The starting design was a 90-residue minibinder modelled against dynein light chain from teleost fish.

Target sequence: MAETAESKKEEADYKRLHSFPLIRHTDMPEEMRVETMELCVTACEKFATNNESAAKMIKESMDKKFGSSWHVVIGEGFGFEVTHEVKNLLYMFFGGSLAVCVWKCS

Starting binder sequence: MYRIYLSAGVYGGVPYVTAIVDDLDENGEPKRATLIEQAAGDGENSEEIEDIEVIDASDLDEEEALEKARELAEKILEEFIEKYRKKKSQ

The two are predicted to dock like this:
Amino acid sequence: MAETAESKKEEADYKRLHSFPLIRHTDMPEEMRVETMELCVTACEKFATNNESAAKMIKESMDKKFGSSWHVVIGEGFGFEVTHEVKNLLYMFFGGSLAVCVWKCS
Amino acid sequence: MYRIYLSAGVYGGVPYVTAIVDDLDENGEPKRATLIEQAAGDGENSEEIEDIEVIDASDLDEEEALEKARELAEKILEEFIEKYRKKKSQ
Repeated sequence: MAETAESKKEEADYKRLHSFPLIRHTDMPEEMRVETMELCVTACEKFATNNESAAKMIKESMDKKFGSSWHVVIGEGFGFEVTHEVKNLLYMFFGGSLAVCVWKCS
Repeated sequence: MYRIYLSAGVYGGVPYVTAIVDDLDENGEPKRATLIEQAAGDGENSEEIEDIEVIDASDLDEEEALEKARELAEKILEEFIEKYRKKKSQ
């Protein structure tokens, strides 16, 4: 049994499990939820070292696709309070420690 | 009318309590909602989500409902942190 190859597989599986978003709360319809979740993952992976850049990408895409105004916060271990239009919030965890909340409020 | 929904969990080693305060119409359908997240930066890396309770706040105005949600979330977070630490210290 090749320990090194299995160790790399186990590490990769761990990273994939923690790369999979965990929806904490959402009231979005299913199709919108999937699209928004995938956008958030893409943005956070692209801008892994700059949460504001990721948030900007998410906001701009959501504004274009679903109408303005969307708001995004990304961070670790922080509290927040937001009011949102129903069916227009997704709050998820990603990457083992990252919290991402996306919501629409005019 | 208002309804409060609370749940707690740990992610990335951080305990949190999420409260949702729904603003309901006369048919009991949400019109707008407020999400309140309280987080404490101490815990172990695990993923656990529990639904804690749904609270009827029909007798409260918006300010009262939000304050109740904040107070309950704080109390639940403190209790959850204590429960979580007892579990780990055994």

The binder's third strand paired with a target strand, forming backbone hydrogen bonds from A33, L35 and E37 to target H84, V82 and F80. Binder L35 and E37 also lay against target F80 and Y91, while binder Y11 reached the target's F93 to S97 segment. Binder S7 and T18 hydrogen-bonded to target R24, and binder R70 formed a salt bridge with target E81.

Every replacement below was made in the binder. All structures and outcomes are model predictions, with no experiment behind them.

## Design 1: positions 33 and 39

With A33S and A39P, both in the third strand, the modelled interface improved. Serine kept alanine's pairing with target H84, and proline extended the packing at target G77 and F78 to G79. Binder R32 gained contact with target T83, although binder Y11 lost its hold on target F94. A rigid proline ring may suit this glycine-rich loop, but neither replacement was tested alone. Both were carried forward as the running best.

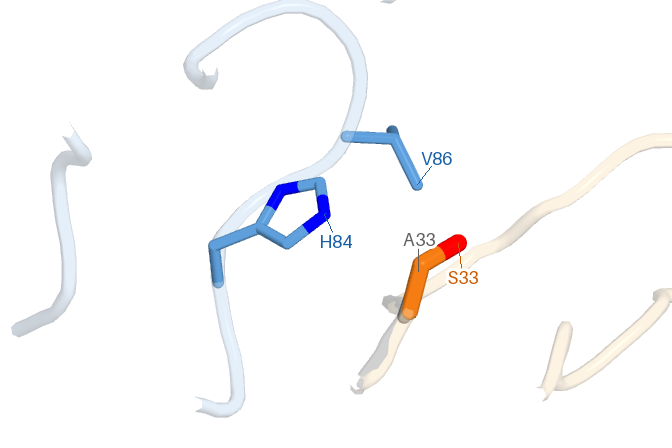
A33S beside target H84 and V86, with the old side chain in gray, the new one in orange and target residues in blue. Here and below, any dashes link polar atoms that lie close in one sampled model; some don't hold up in repeat predictions, and the text doesn't count them.

## Design 2: positions 31, 34, 36 and 50

K31F, T34M, I36T and E50V scored below the running best. The model could not place this binder reliably, leaving its new contacts unknown. Binder T34 and I36 had both rested on target E81, and methionine cannot reproduce threonine's hydrogen bond to target T83, so changes there may have contributed.

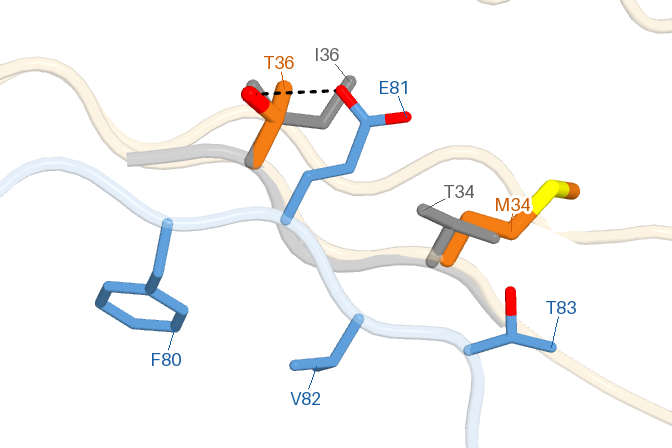
T34M and I36T along target F80 to T83.

## Design 3: positions 30 and 35

P30I and L35I left predicted binding essentially unchanged, and neither was kept. Isoleucine 35 met target F80, L89 and Y91 as leucine had, suggesting that this hydrophobic patch accepts either shape. In the preceding binder loop, I30 made fuller contact with target V86 than proline, with no net benefit.

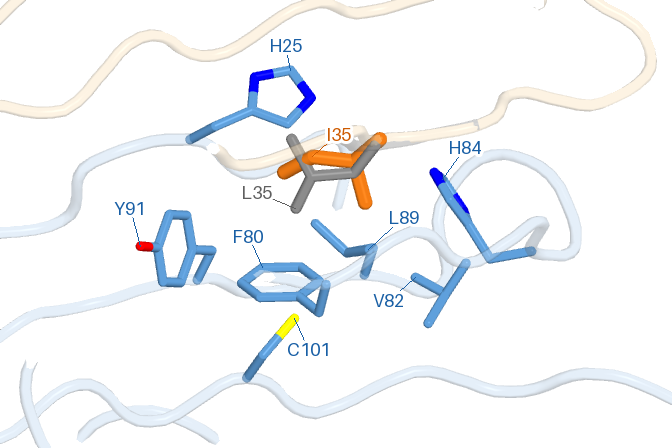
L35I among target F80, V82, L89 and Y91.

## Design 4: positions 31, 33, 35 and 36

Predicted binding was reduced by K31I, S33Y, L35Y and I36D, and no dependable pose emerged. Tyrosine may be too large for the site leucine had filled against target F80, L89 and Y91. Aspartate at 36 would also bring a negative charge near target E81.

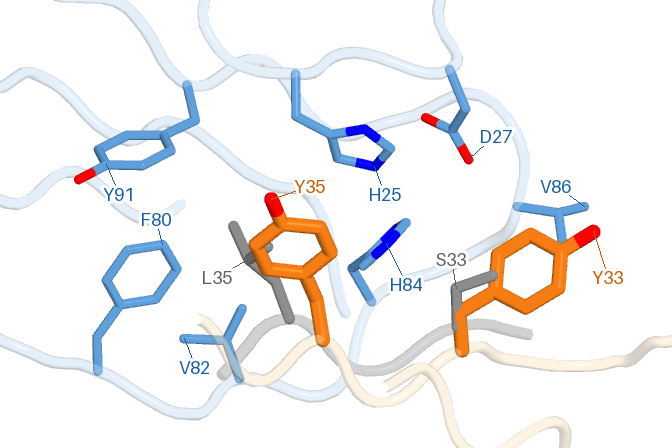
L35Y and S33Y near target F80, V82, H84 and Y91.

## Design 5: positions 37 and 50

After E37D and E50D, the design scored about level with the running best, which stayed in place. The shorter acid at 37 preserved both the pairing with target F80 and the hydrogen bond to target Y91. Position 50 gave up only a glancing contact with target R24.

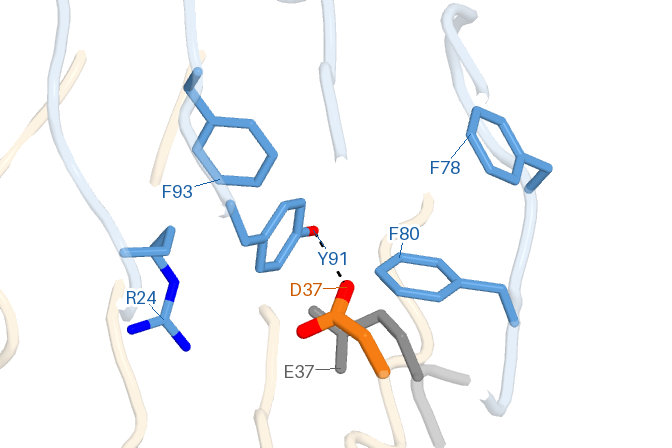
E37D with target R24, F80, Y91 and F93.

## Design 6: positions 32 and 34

R32E and T34N made the design less likely to bind, by the model, and its placement was uncertain. Binder R32 had leaned on target T83, and binder T34 had hydrogen-bonded to it. Asparagine favors strands less than threonine, and the charge reversal may sit poorly along a target strand bearing E81 and E85.

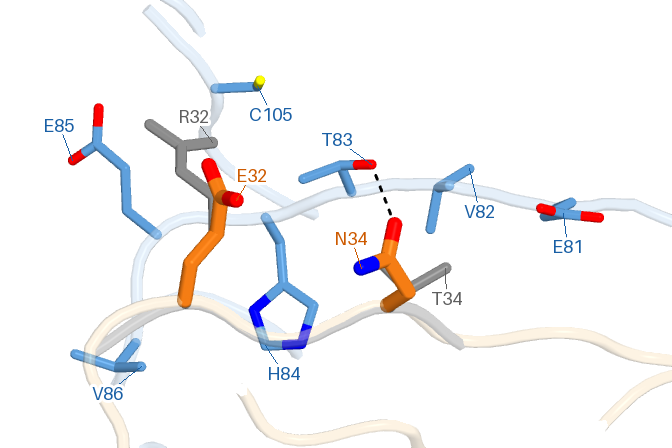
T34N and R32E opposite target E81 to V86.

## Design 7: positions 33 and 34

The modelled interface held steady with S33T and T34I, which were not adopted. Threonine 33 still paired with target H84. Isoleucine 34 traded the hydrogen bond to target T83 for packing against it, so that bond appears dispensable, at least when another branched, strand-favoring residue takes over.

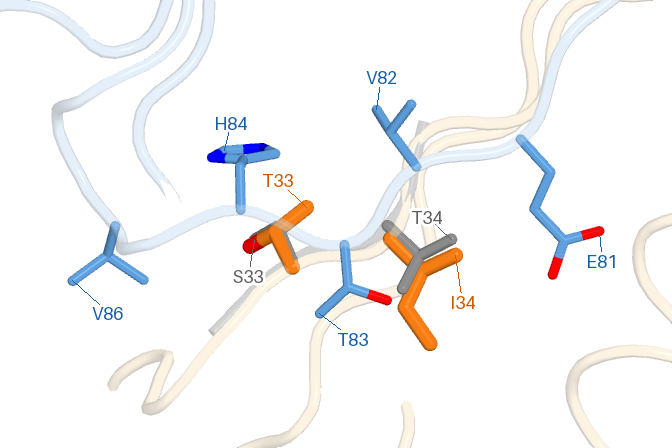
S33T and T34I beside target E81, T83 and H84.

## Design 8: positions 30 and 39

With P30A and P39A, the modelled interaction got weaker, and the model settled on no clear arrangement. The replacements removed one proline that grazed target V86 and another that covered target G77 to G79. The latter seems the greater loss, though the pair does not separate them.

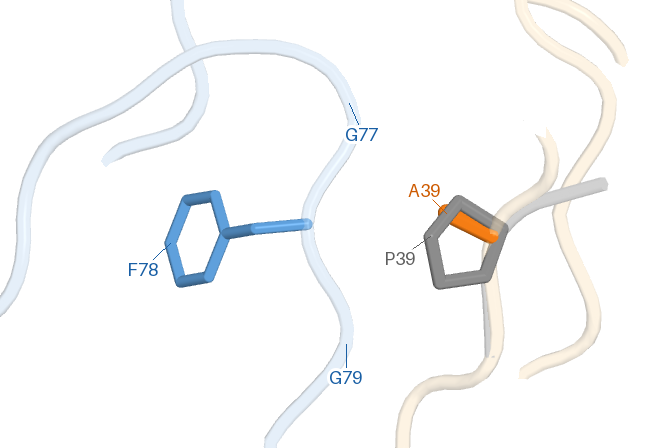
P39A at target G77, F78 and G79.

## Design 9: positions 16, 18, 33 and 37

The combination Y16L, T18A, S33L and E37Y scored below the running best, without a trustworthy pose. Binder Y16, T18 and E37 had hydrogen-bonded to target G77, R24 and Y91, respectively. Stripping hydroxyls from the second strand while enlarging position 37 could have disrupted these polar contacts.

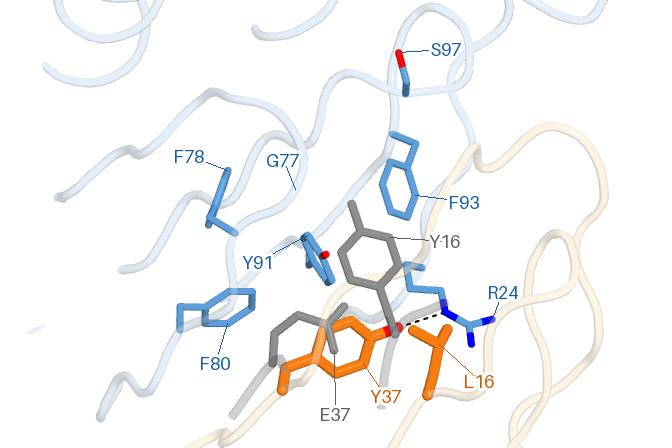
E37Y and Y16L near target G77, F80, Y91 and F93.

## Design 10: positions 16, 33, 34 and 37

Y16K, S33Q, T34A and E37V greatly reduced predicted binding. The complex was too uncertain to read new contacts from. Lysine removed the ring that had rested on target F93, while alanine and valine lack side-chain groups for hydrogen bonds to target T83 and Y91. Any of these losses may have mattered.

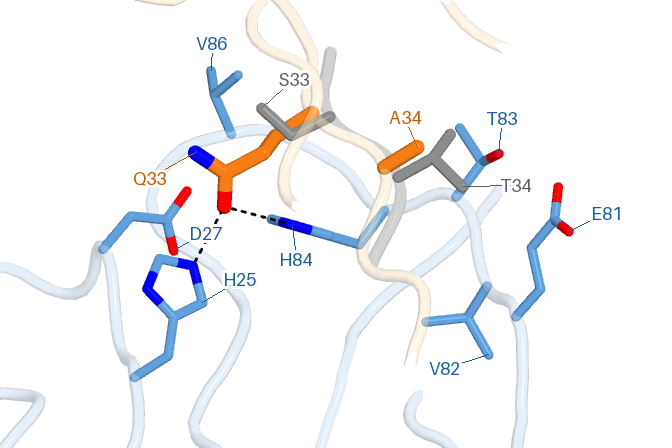
S33Q and T34A along target E81 to H84.

## Design 11: positions 33 and 37

Under S33L and E37Y, the modelled interface deteriorated, again with no reliable placement. This half of design 9 was therefore harmful even with binder Y16 and T18 intact. Tyrosine may fit poorly where glutamate had met target F80 and Y91, but leucine beside target H84 could share the blame.

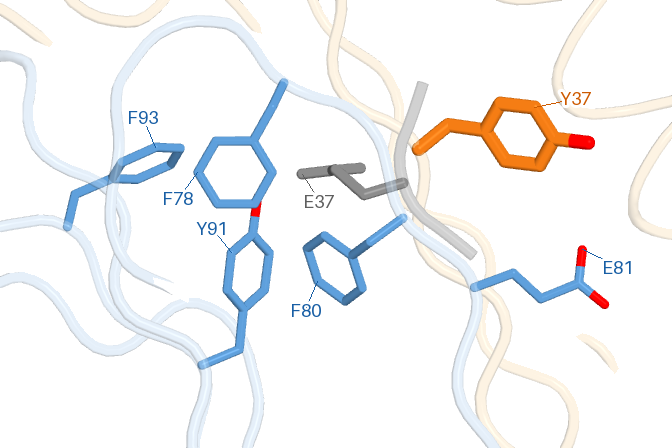
E37Y among target F78, F80, Y91 and F93.

## Design 12: positions 20, 33, 36 and 37

A design carrying I20L, S33N, I36D and E37I scored far below the running best and could not be positioned with confidence. It again put an acid where binder I36 had touched target E81, and it removed the carboxylate near target Y91. The packing of binder I20 on target H25 may also have suffered.

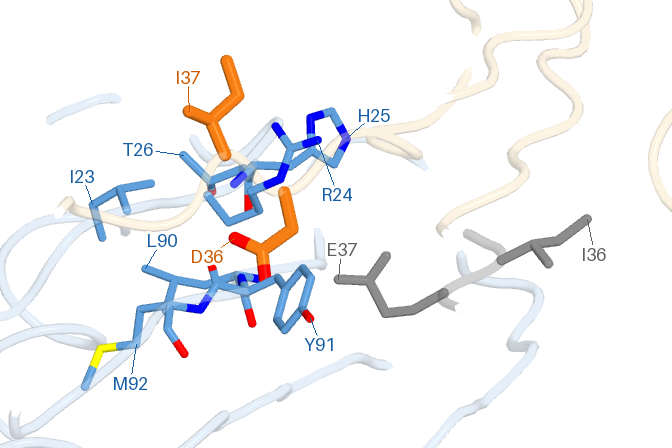
E37I and I36D, with the variant laid onto the earlier design's pose, and target I23 to T26 and L90 to M92.

## Design 13: positions 14, 15, 30 and 31

With V14I, P15N, P30A and K31I, the modelled interaction got much stronger, and all four entered the running best. In the second strand, I14 reached target G77, where valine had lacked steady contact, and binder Y16 now packed there too. Binder Y11 regained target F94, though binder G12 lost its backbone bond to target G96.

Binder N15 made no lasting contact, and positions 30 and 31 still only brushed target V86. Removing proline 15 may have let the strand settle, but the credit cannot be divided.

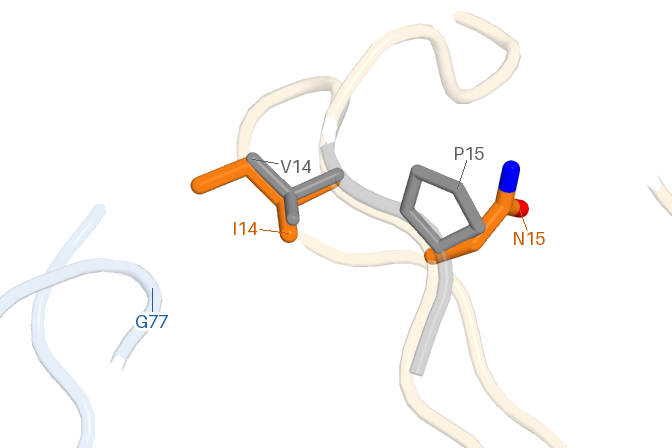
V14I and P15N near target G77.

## Design 14: positions 11 and 32

Y11K and R32T made the design far less likely to bind, by the model. Tyrosine had lain against target F93, F94, G96 and S97 and hydrogen-bonded to the G96 backbone, whereas lysine met only target L22 and F93. Threonine 32 kept little of arginine's contact with target T83. A flexible, charged chain is probably a poor substitute for the broad ring at 11.

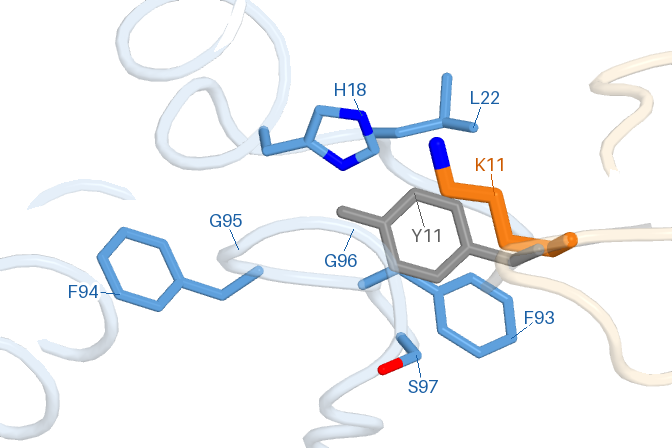
Y11K beside target L22 and F93 to S97.

## Design 15: positions 11 and 20

Predicted binding was sharply reduced by Y11L and I20Q. Leucine lay against target R24, away from tyrosine's site, and glutamine replaced packing on target H25 with a hydrogen bond. Binder I14 and Y16 lost contacts with target G77. The binder appears to have shifted, perhaps because Y11 had anchored it.

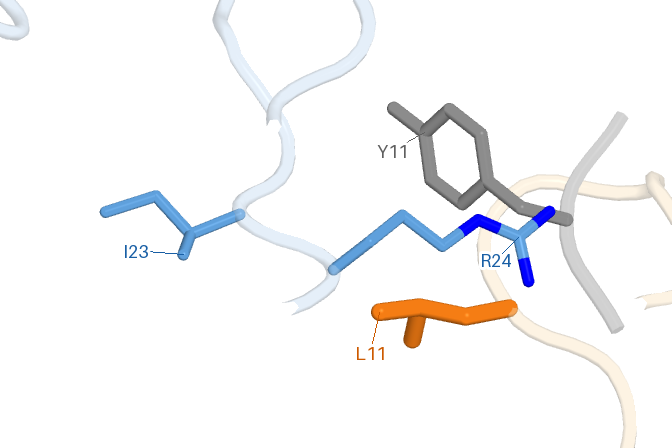
Y11L near target I23 and R24, with the old binder laid onto the new pose.

## Design 16: positions 38 and 47

Q38M and E47H scored above the running best and were kept. Position 38, in the third strand, had no steady target contact before or after. Loop residue 47 went from skimming target H18 and L22 to skimming H18 alone. The contacts do not explain the gain.

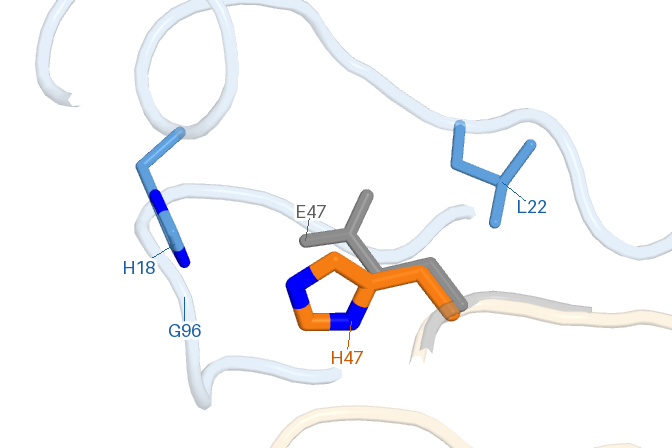
E47H with target H18, L22 and G96.

## Design 17: positions 31 and 37

With I31Y and E37F, the modelled interface deteriorated badly. Tyrosine 31 added a backbone bond to target V86, and phenylalanine extended the packing at 37 to target F93 but lost the hydrogen bond to target Y91. Binder Y11 also lost its bonds to the backbone of target F94 and G95. The added contacts apparently could not make up for these losses.

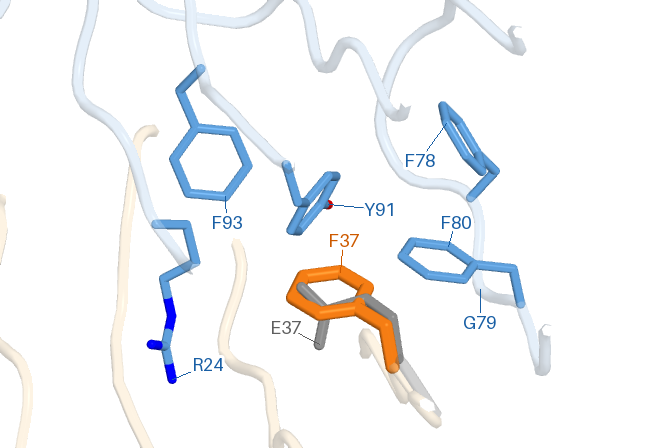
E37F among target R24, F80, Y91 and F93.

## Design 18: positions 30, 31, 33 and 39

A30P, I31K, S33A and P39F made the modelled interaction much weaker. The first three restored starting residues, and contact with target V86 increased. Phenylalanine covered target G77 to G79 as proline had, but binder I14 and Y16 lost their grip on target G77, possibly crowded out by the larger ring.

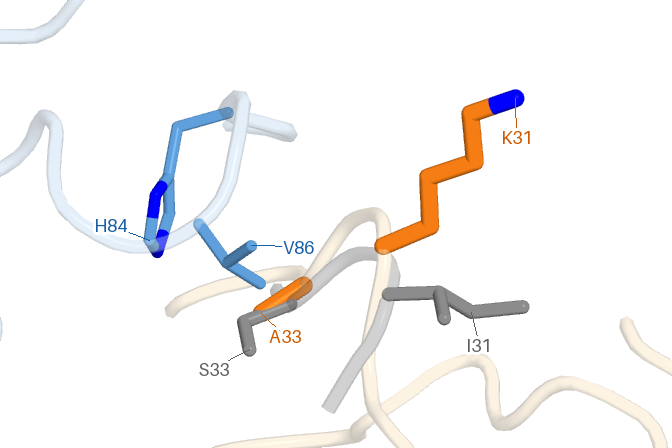
S33A and I31K beside target H84 and V86.

## The overall best design

Design 16 was the overall best, with a confidently modelled interface and predicted binding much improved over the start. It combined A33S and A39P from design 1, V14I, P15N, P30A and K31I from design 13, and its own Q38M and E47H.

Final binder sequence: MYRIYLSAGVYGGINYVTAIVDDLDENGEAIRSTLIEMPAGDGENSHEIEDIEVIDASDLDEEEALEKARELAEKILEEFIEKYRKKKSQ

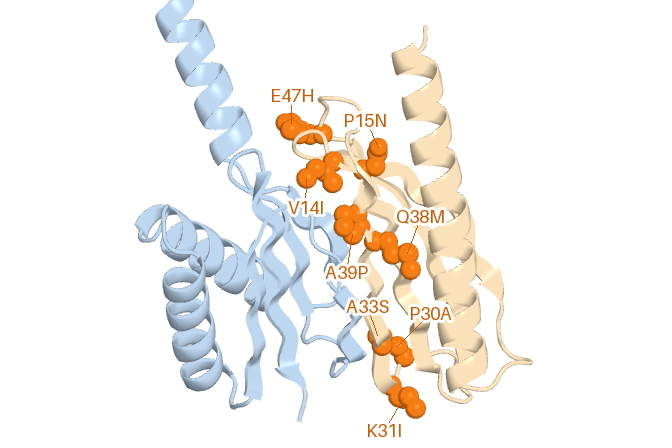
The whole final complex, with the target in pale blue, the binder in pale orange and side chains that differ from the start as orange spheres.

## What this target wants

The predictions favor a binder strand paired through positions 33, 35 and 37 with target H84, V82 and F80. Serine or threonine suited 33, threonine or isoleucine suited 34, and leucine or isoleucine at 35 filled the hydrophobic patch. At 37, either acid maintained the hydrogen bond to target Y91.

Around that strand, the model favors binder Y11 against target F93 to S97, and binder I14, Y16 and P39 at the target's G77 loop. The best design also retained binder S7 and T18 at target R24, binder I20 at target H25, binder R32 at target T83, and binder I36 and R70 at target E81.

Because replacements came in groups, the warnings are inferences. The predictions argue against replacing binder Y11 or Y16, and against aliphatic or aromatic residues at 37, aspartate at 36, or aromatic rings at 35 and 39. Closer contact with target V86 brought no predicted gain, and appears a poor trade for contacts at the target's two glycine-rich loops.